The surface this binder covers on its target, a MoaD/ThiS family protein from a Thermoproteota archaeon, runs from an arginine-bearing helix, across hydrophobic strand residues and a proline- and glycine-rich C-terminal tail, to a loop presenting a proline and a phenylalanine. The binder is a helical miniprotein of 94 residues.

Target sequence: MQRLPKKFEVHLFGRVRDVIKSKKLELEVEGVETLGDLLQHLWKVLSPDARSILFEGKGVLKPFYLIVVEGREVRLPKDLKLRLRDGASLKILPPIGAG

Starting binder: DIDAIEAEYERKYDENQKQASEAFDALASGRYDEAVSKLSPKKAKKARKIMEKFKKLFEKFLKKRKAGASFAVLMKILQKMFRLAKKFSKLINQ

A model of the two together, with the target as the first chain:
């Protein structure tokens, strides 16, 4: 029997929204257990332009993005092993100015 | 407080932030030679000073991130870098 797919919400901010034309992505995927798995999947489904904004390599976010998983501040690469529940919500936060 | 952080991101996005974000990415990636080559010698000198300051802050950011610094600490460094990116954007986009 195959694994049931998990559903994830990925909330995006800043100029990447202009490329994907959305504030969030709703993903339904099989075989994603950890944050690292989700980032690999996200890289695979994004257009080349969106990839170039967020990633510096296959599944590797640029280091100046901050990630929050359901209120938890995440540290990369340390927390790539963080297991994700079905329905997990992620926020990918770009640099912004103070004023 | 994550809700407050999200609200701040929604409130601050605008066209000037978009240009600054593009400049930030260029500074962080080191892909700015063409833009700088189009500047007068005086503006190019200013641009290179901004690039130097940005590079030092980015090195500090990476060191703090590796050391496990809180988001509050990391965001303060990113805000300084973003301010430099705004200045750089004004030089290359006038």
């Amino acid at each position: 029997m195959q694994r049931l797919p998990k559903k994830f919400e990925v909330h995006l901010f800043g100029r990447v929204r202009d490329v994907i034309k959305s504030k969030k992505l709703e993903l339904e995927v099989e075989g994603v257990e950890t944050l690292g798995d989700l980032l690999q999947h996200l890289w695979k489904v994004l257009s080349p332009d969106a990839r170039s904004i967020l990633f510096e390599g296959k599944g590797v976010l640029k280091p100046f993005y901050l990630i929050v998983v359901e209120g938890r501040e995440v540290r990369l690469p340390k927390d790539l092993k963080l297991r994700l529940r079905d329905g997990a919500s992620l926020k990918i936060l770009p640099p912004i100015g103070a004023g | 407080d994550i809700d407050a952080i999200e609200a701040e991101y929604e409130r601050k996005y605008d066209e000037n932030q978009k240009q600054a974000s593009e400049a930030f990415d260029a500074l962080a990636s080191g892909r700015y030679d063409e833009a700088v080559s189009k500047l007068s010698p005086k503006k190019a000198k200013k641009a290179r000073k901004i690039m130097e300051k940005f590079k030092k802050l980015f090195e500090k950011f990476l060191k703090k991130r590796k050391a496990g610094a809180s988001f509050a600490v990391l965001m303060k460094i990113l805000q300084k870098m973003f301010r430099l990116a705004k200045k750089f954007s004004k030089l290359i986009n006038q």

All structures and outcomes here come from computation, and none has been measured.

At the start, binder helix 1 lies against target F13 and the tail, helix 2 reaches target R15 and F64, helix 4 covers target P63 and F64, and helix 5 runs from target L66 to the tail. Replacements are always in the binder, and each trial is built on and compared with the best design so far, the working design.

Trial 1, E6K/Y9L/E22P, is predicted to weaken binding. Reversing the charge at position 6 removes a salt bridge to target K91, while leucine at 9 loses target L93 and the tyrosine's hydrogen bond to the target P94 backbone. Proline at 22 still touches target R15, though it may strain helix 2.

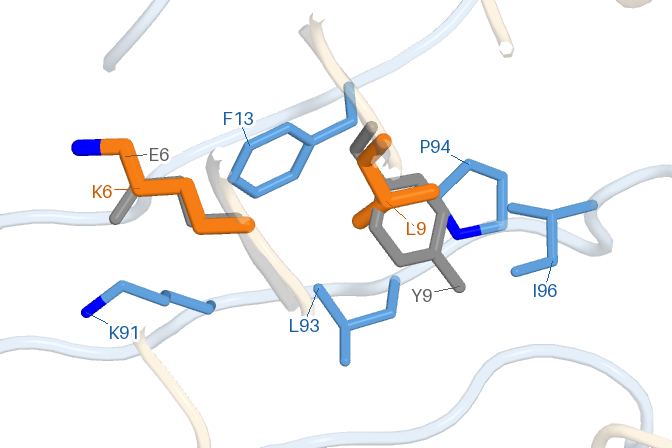
Y9L and E6K beside target F13, K91 and P94, with old side chains gray, new ones orange and target residues blue. Each close-up shows one of several predicted models, with close polar atoms joined by dashes; the description keeps to bonds found in a majority of the models.

Trial 2, Y9Q/A69S, ranks far lower. The binder can no longer be placed reliably. Since loop residue A69 only grazes target R75, the likelier cause is removing the Y9 ring from target F13, L93, P94 and I96.

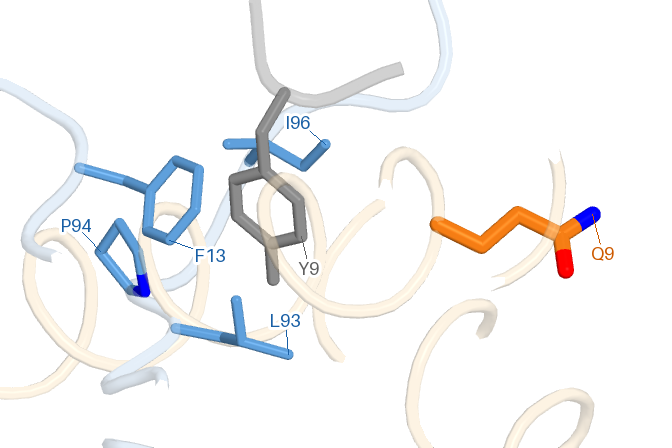
Y9Q superimposed on the earlier pose, with target F13, L93, P94 and I96.

In trial 3, E6Q/F61H is predicted to be strongly deleterious, again without a dependable complex. Glutamine lacks the charge that pairs with target K91, and histidine offers target P63 and F64 a more polar ring. Either could be responsible.

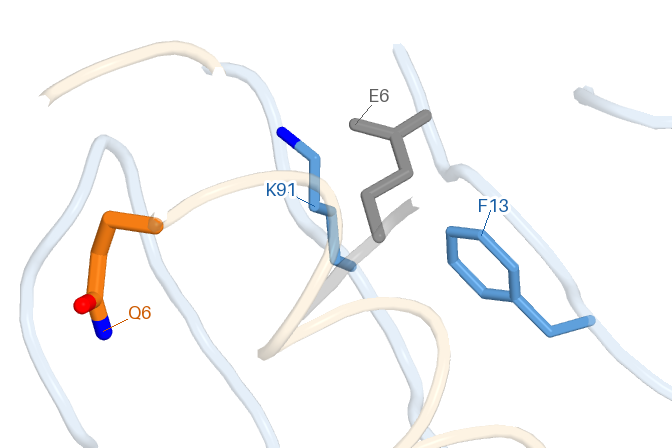
E6Q overlaid on the earlier pose, near target F13 and K91.

Trial 4, L74Q/L78I in helix 5, underperforms in silico. Position 74 only brushes target L66 before and after. Isoleucine at 78 keeps target F64 and P95 but loses L66, suggesting that a side chain branched near the backbone spans this patch less well.

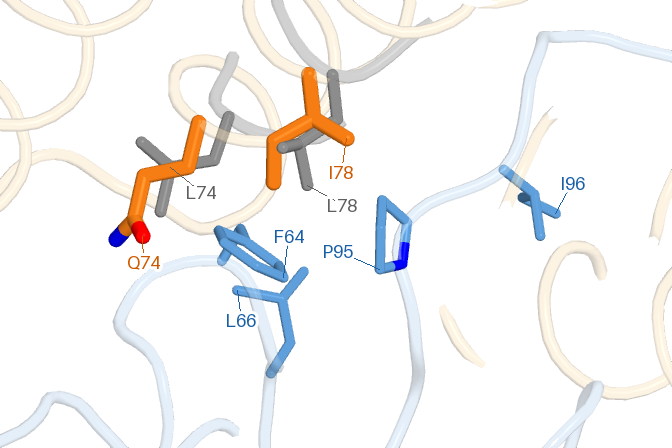
L78I and L74Q with target F64, L66 and P95.

With E10I/S21W, trial 5 is expected to be a much weaker binder. Isoleucine trades salt bridges to target R17 and K23 for contact with target F13, and position 21 shifts from target R15 to P95. The added hydrophobic contact apparently does not repay what is lost along this basic edge.

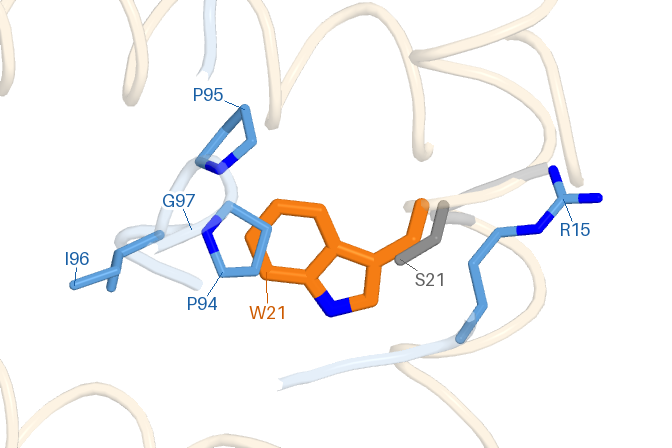
S21W with target R15 and P94 through G97.

Trial 6, Y13N/F58Y, ranks higher and becomes the working design. Asparagine in the loop after helix 1 gives up packing on target G14 and R15 and a hydrogen bond to target D18. Tyrosine in helix 4 keeps target F64 but not P63. These contacts, all diminished, do not explain the gain.

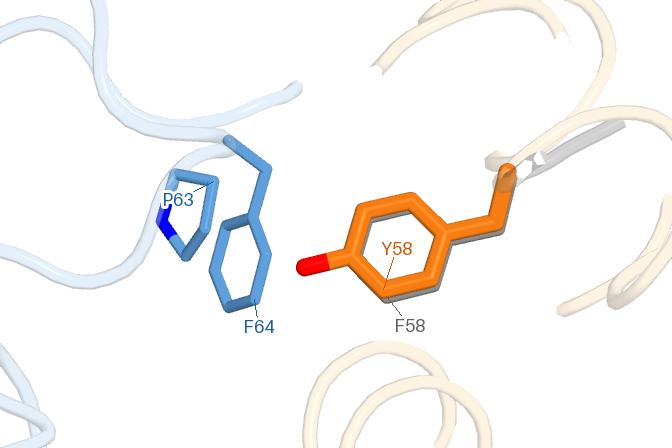
F58Y next to target P63 and F64.

Trial 7, Q17R/S21A/L78M, is predicted to weaken binding substantially. The two helix 2 positions hardly reach the target in either form. Methionine at 78 loses target F64, and binder F61 slips off target P63, so a looser fit around that loop is a plausible cause.

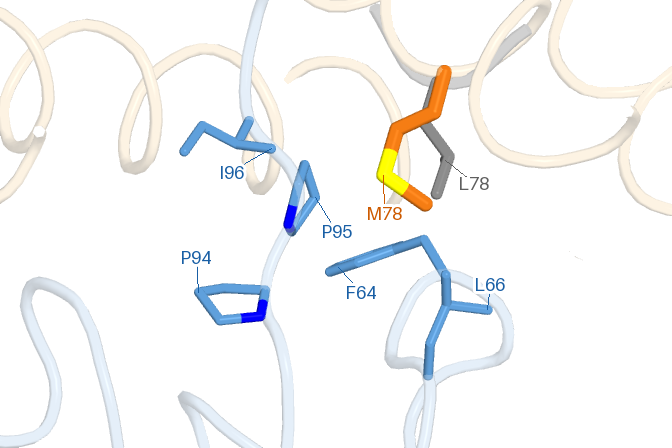
L78M among target F64, L66 and P95.

E10Y/F71K, trial 8, underperforms badly in silico and yields no trustworthy pose. Tyrosine cannot reproduce the salt bridges of binder E10. At the start of helix 5, lysine puts a charge where phenylalanine lies against target L66, I67, V68 and E73, a mostly nonpolar surface.

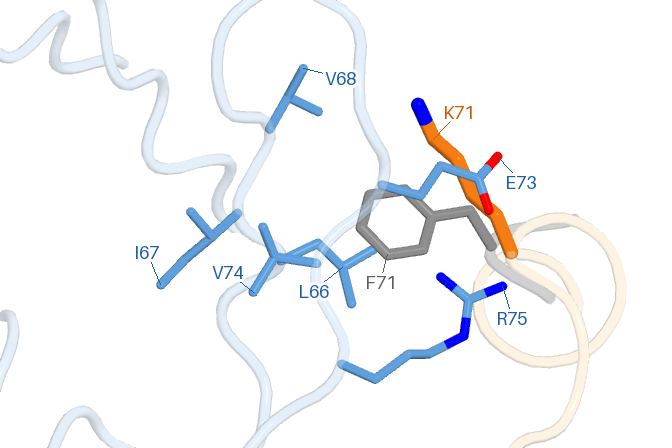
F71K placed on the earlier pose, with target L66, I67, V68 and E73.

Trial 9, Y9A/F24I, is predicted to be deleterious. Alanine still touches target F13 and I96 but loses L93 and P94, including the backbone hydrogen bond. Isoleucine at 24 retains target F64 and P95, although binder L78 loses P95. Both smaller residues may loosen the hold on the tail.

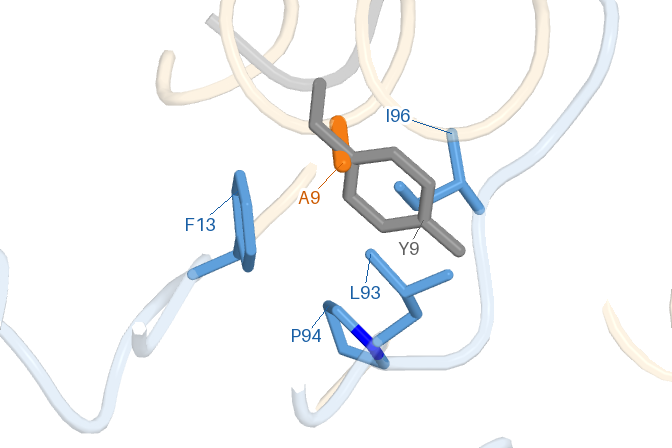
Y9A facing target F13, L93, P94 and I96.

In trial 10, F24N/R65M/L78F ranks much lower, with no reliable binding mode. Binder F24 and L78 share target F64 and P95, and here one turns polar while the other grows. Methionine also cannot make the arginine's hydrogen bonds to the backbone of target P63 and L76. The three effects cannot be separated.

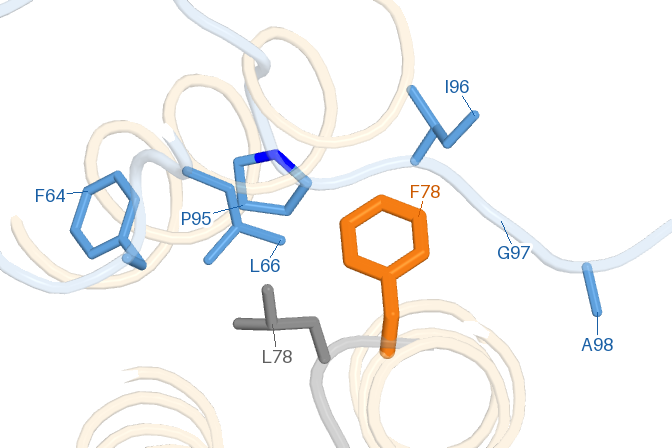
L78F superimposed on the earlier pose, with target F64, L66 and P95.

Trial 11, Q17N/L62G/F71L, is expected to bind far more weakly. Position 17 has little contact to lose, but glycine at 62 abandons target P63 and may destabilize helix 4. Leucine at 71 preserves the backbone hydrogen bond to target E73 while losing target I67 and V68.

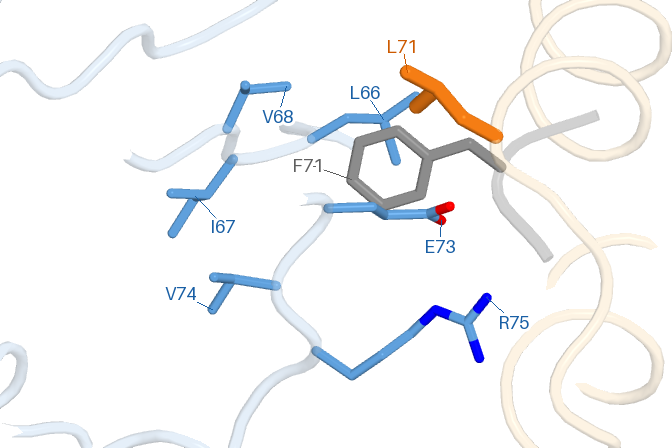
F71L alongside target L66, I67, V68 and E73.

Trial 12, E22V/F71M, outperforms the working design in silico and is carried forward. Methionine keeps target L66, V68 and E73, including the backbone bond, so an aromatic ring appears unnecessary here. Valine still rests on target R15, which gains a hydrogen bond from binder S21. Either site could supply the benefit.

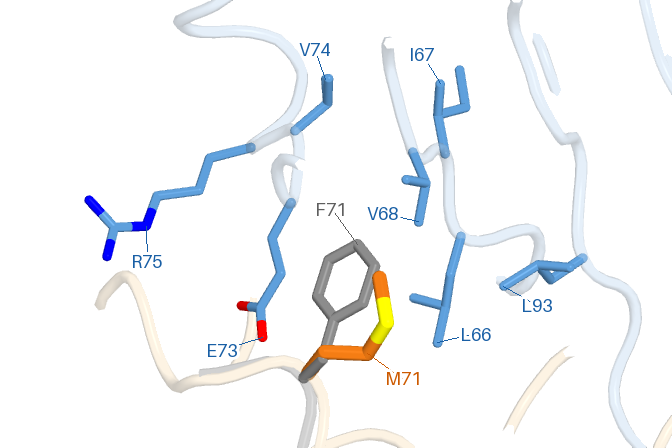
F71M alongside target L66, V68, E73 and L93.

I2L/F82M in trial 13 is predicted to be neutral and is not kept. Leucine meets target V68 and G71 as isoleucine does, and methionine covers the same target P95, I96 and G97 as phenylalanine. Both sites seem to tolerate another hydrophobic shape.

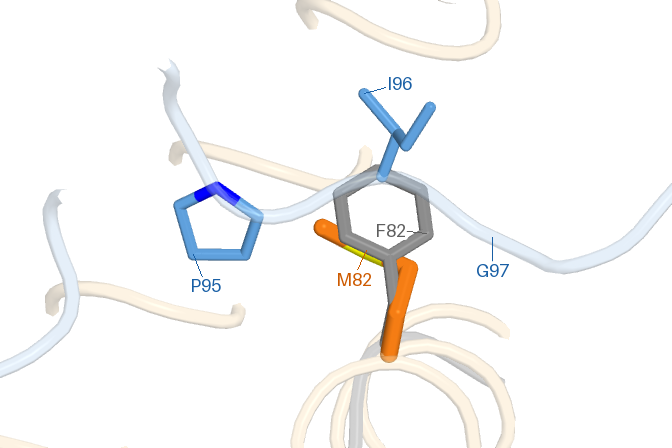
F82M against target P95, I96 and G97.

Trial 14, E6Y/Q79M/F82M, is predicted to strengthen binding, and all three replacements enter the working design. Binder Y6 packs against target F13, L93, P94 and I96 and hydrogen bonds to the P94 backbone, largely taking over from binder Y9. Binder D3 picks up the salt bridge to target K91, and binder E10 gains target F13 and a bond to the target G14 backbone. Methionine at 79 exchanges target A98 for I96 and G97, while position 82 keeps its partners. The rearrangement along helix 1 is an attractive explanation, but better cover of the tail by M79 could also contribute.

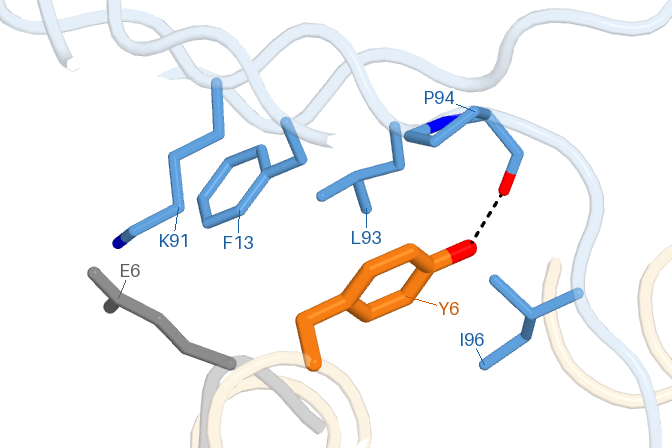
E6Y with target F13, K91, L93, P94 and I96.

Trial 15, S21N/L78W, ranks far lower. Tryptophan actually adds target L93 and P94 and a hydrogen bond to the target F64 backbone. However, binder F61 loses target P63, and asparagine drops the serine's bond to target R15. The bulky ring may gain its contacts by displacing its neighbours.

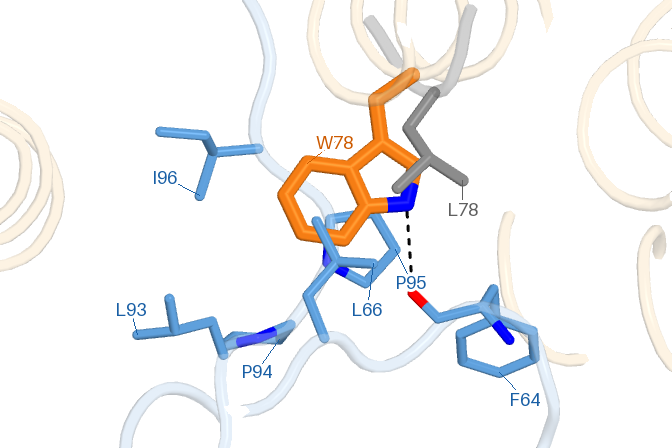
L78W among target F64, L66, L93, P94 and P95.

With E10D/A69Q, trial 16 ranks about level, so the working design stands. Aspartate retains the salt bridge to target R17 without the contacts to target F13 and G14, and position 69 stays marginal. Charge may matter more than length at 10.

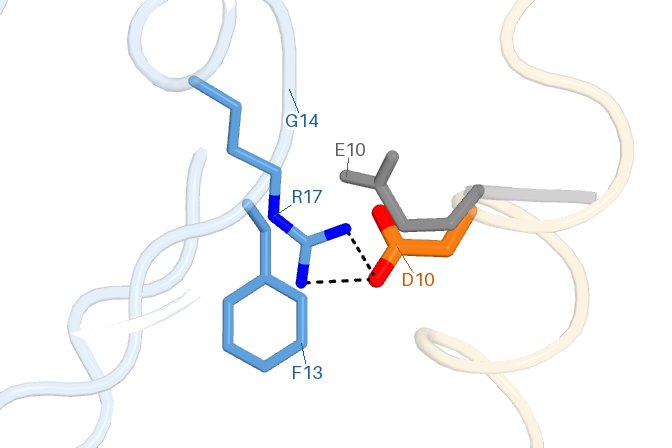
E10D near target F13, G14 and R17.

Trial 17, V22N/R65K/M71A, is predicted to be severely deleterious. No convincing complex emerges, so only the old contacts guide us. Alanine is probably too short to cover target L66 and V68, lysine may not match arginine against target P63 and L76, and asparagine alters the surface beneath target R15.

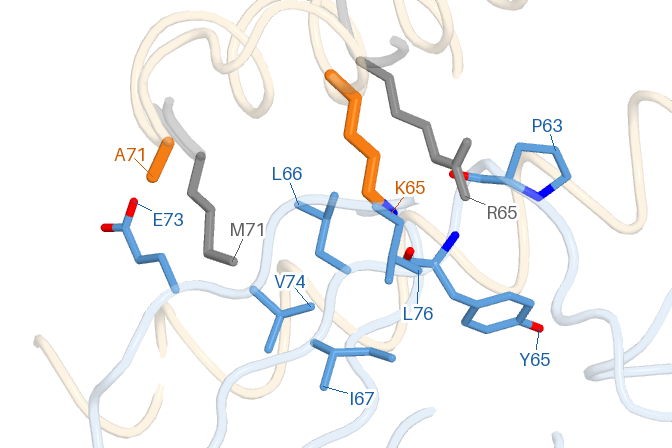
M71A and R65K overlaid on the earlier pose, with target P63, L66, E73 and L76.

In trial 18, E10M/M71I/M79F underperforms in silico. Methionine at 10 keeps only target F13, forfeiting the salt bridge and backbone bond. Isoleucine at 71 misses target V68, and phenylalanine at 79 leaves target I96 for A98. Any of these losses could account for the drop.

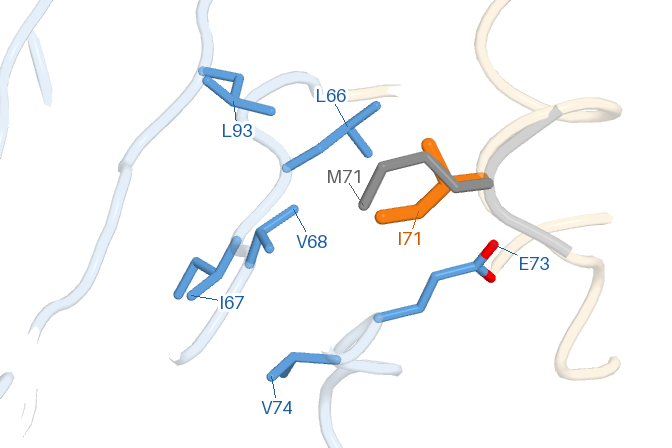
M71I beside target L66, V68 and E73.

Trial 19, E10D/F61K, is expected to be a much weaker binder. Aspartate here preserves all the glutamate's contacts. Lysine hydrogen bonds to the target P63 backbone but loses the ring's packing, and binder Y58, L62 and R65 also stop packing on that loop. Since E10D is tolerated in trial 16, F61K is the probable cause.

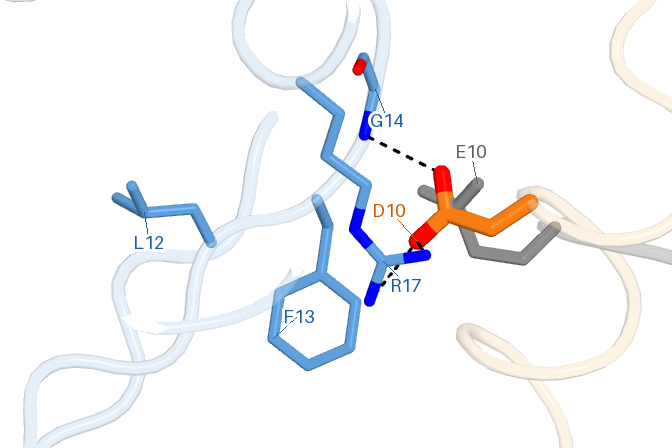
E10D with target L12, F13, G14 and R17.

The best design overall is that of trial 14. It carries E6Y/Y13N/E22V/F58Y/F71M/Q79M/F82M, ranks far above the start and has a confidently predicted interface.

Final binder: DIDAIYAEYERKNDENQKQASVAFDALASGRYDEAVSKLSPKKAKKARKIMEKFKKLYEKFLKKRKAGASMAVLMKILMKMMRLAKKFSKLINQ

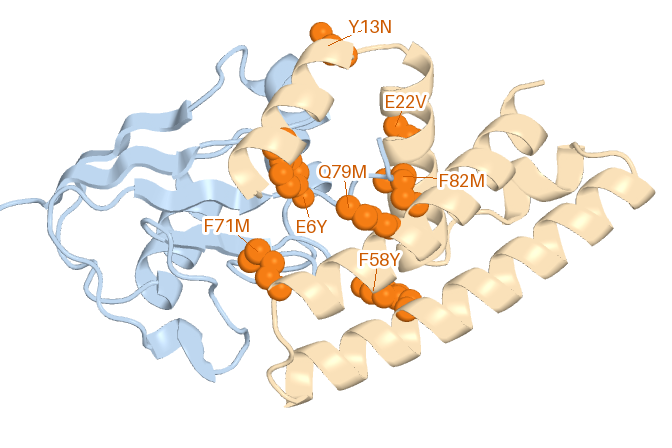
The whole final complex, with the target pale blue, the binder pale orange and side chains that differ from the start as orange spheres.

For this target, the predictions favor a closely fitted hydrophobic centre, although replacements always come in groups and each position's preference is an inference. Binder F24, F61, L62 and L78 cover target P63, F64, L66 and P95, flanked by binder Y58 and by R65 with its hydrogen bond to the target backbone. Every variant that replaces leucine at 78 ranks lower, even one with more contacts, as do those with histidine or lysine at 61. Position 71 appears to need a nonpolar side chain that reaches target V68, as methionine and phenylalanine do.

Along the target's tail, the predictions favor a helix 1 tyrosine that bonds to the target P94 backbone, from position 6 or 9, together with methionine at 79 and methionine or phenylalanine at 82. At the basic rim they favor an acid at 10 for target R17, another within reach of target K91, and a small serine at 21 beside target R15. The changes to avoid are adding charge or polarity to the centre, enlarging position 78, shortening position 71, and trading the acid at 10 for hydrophobic contact.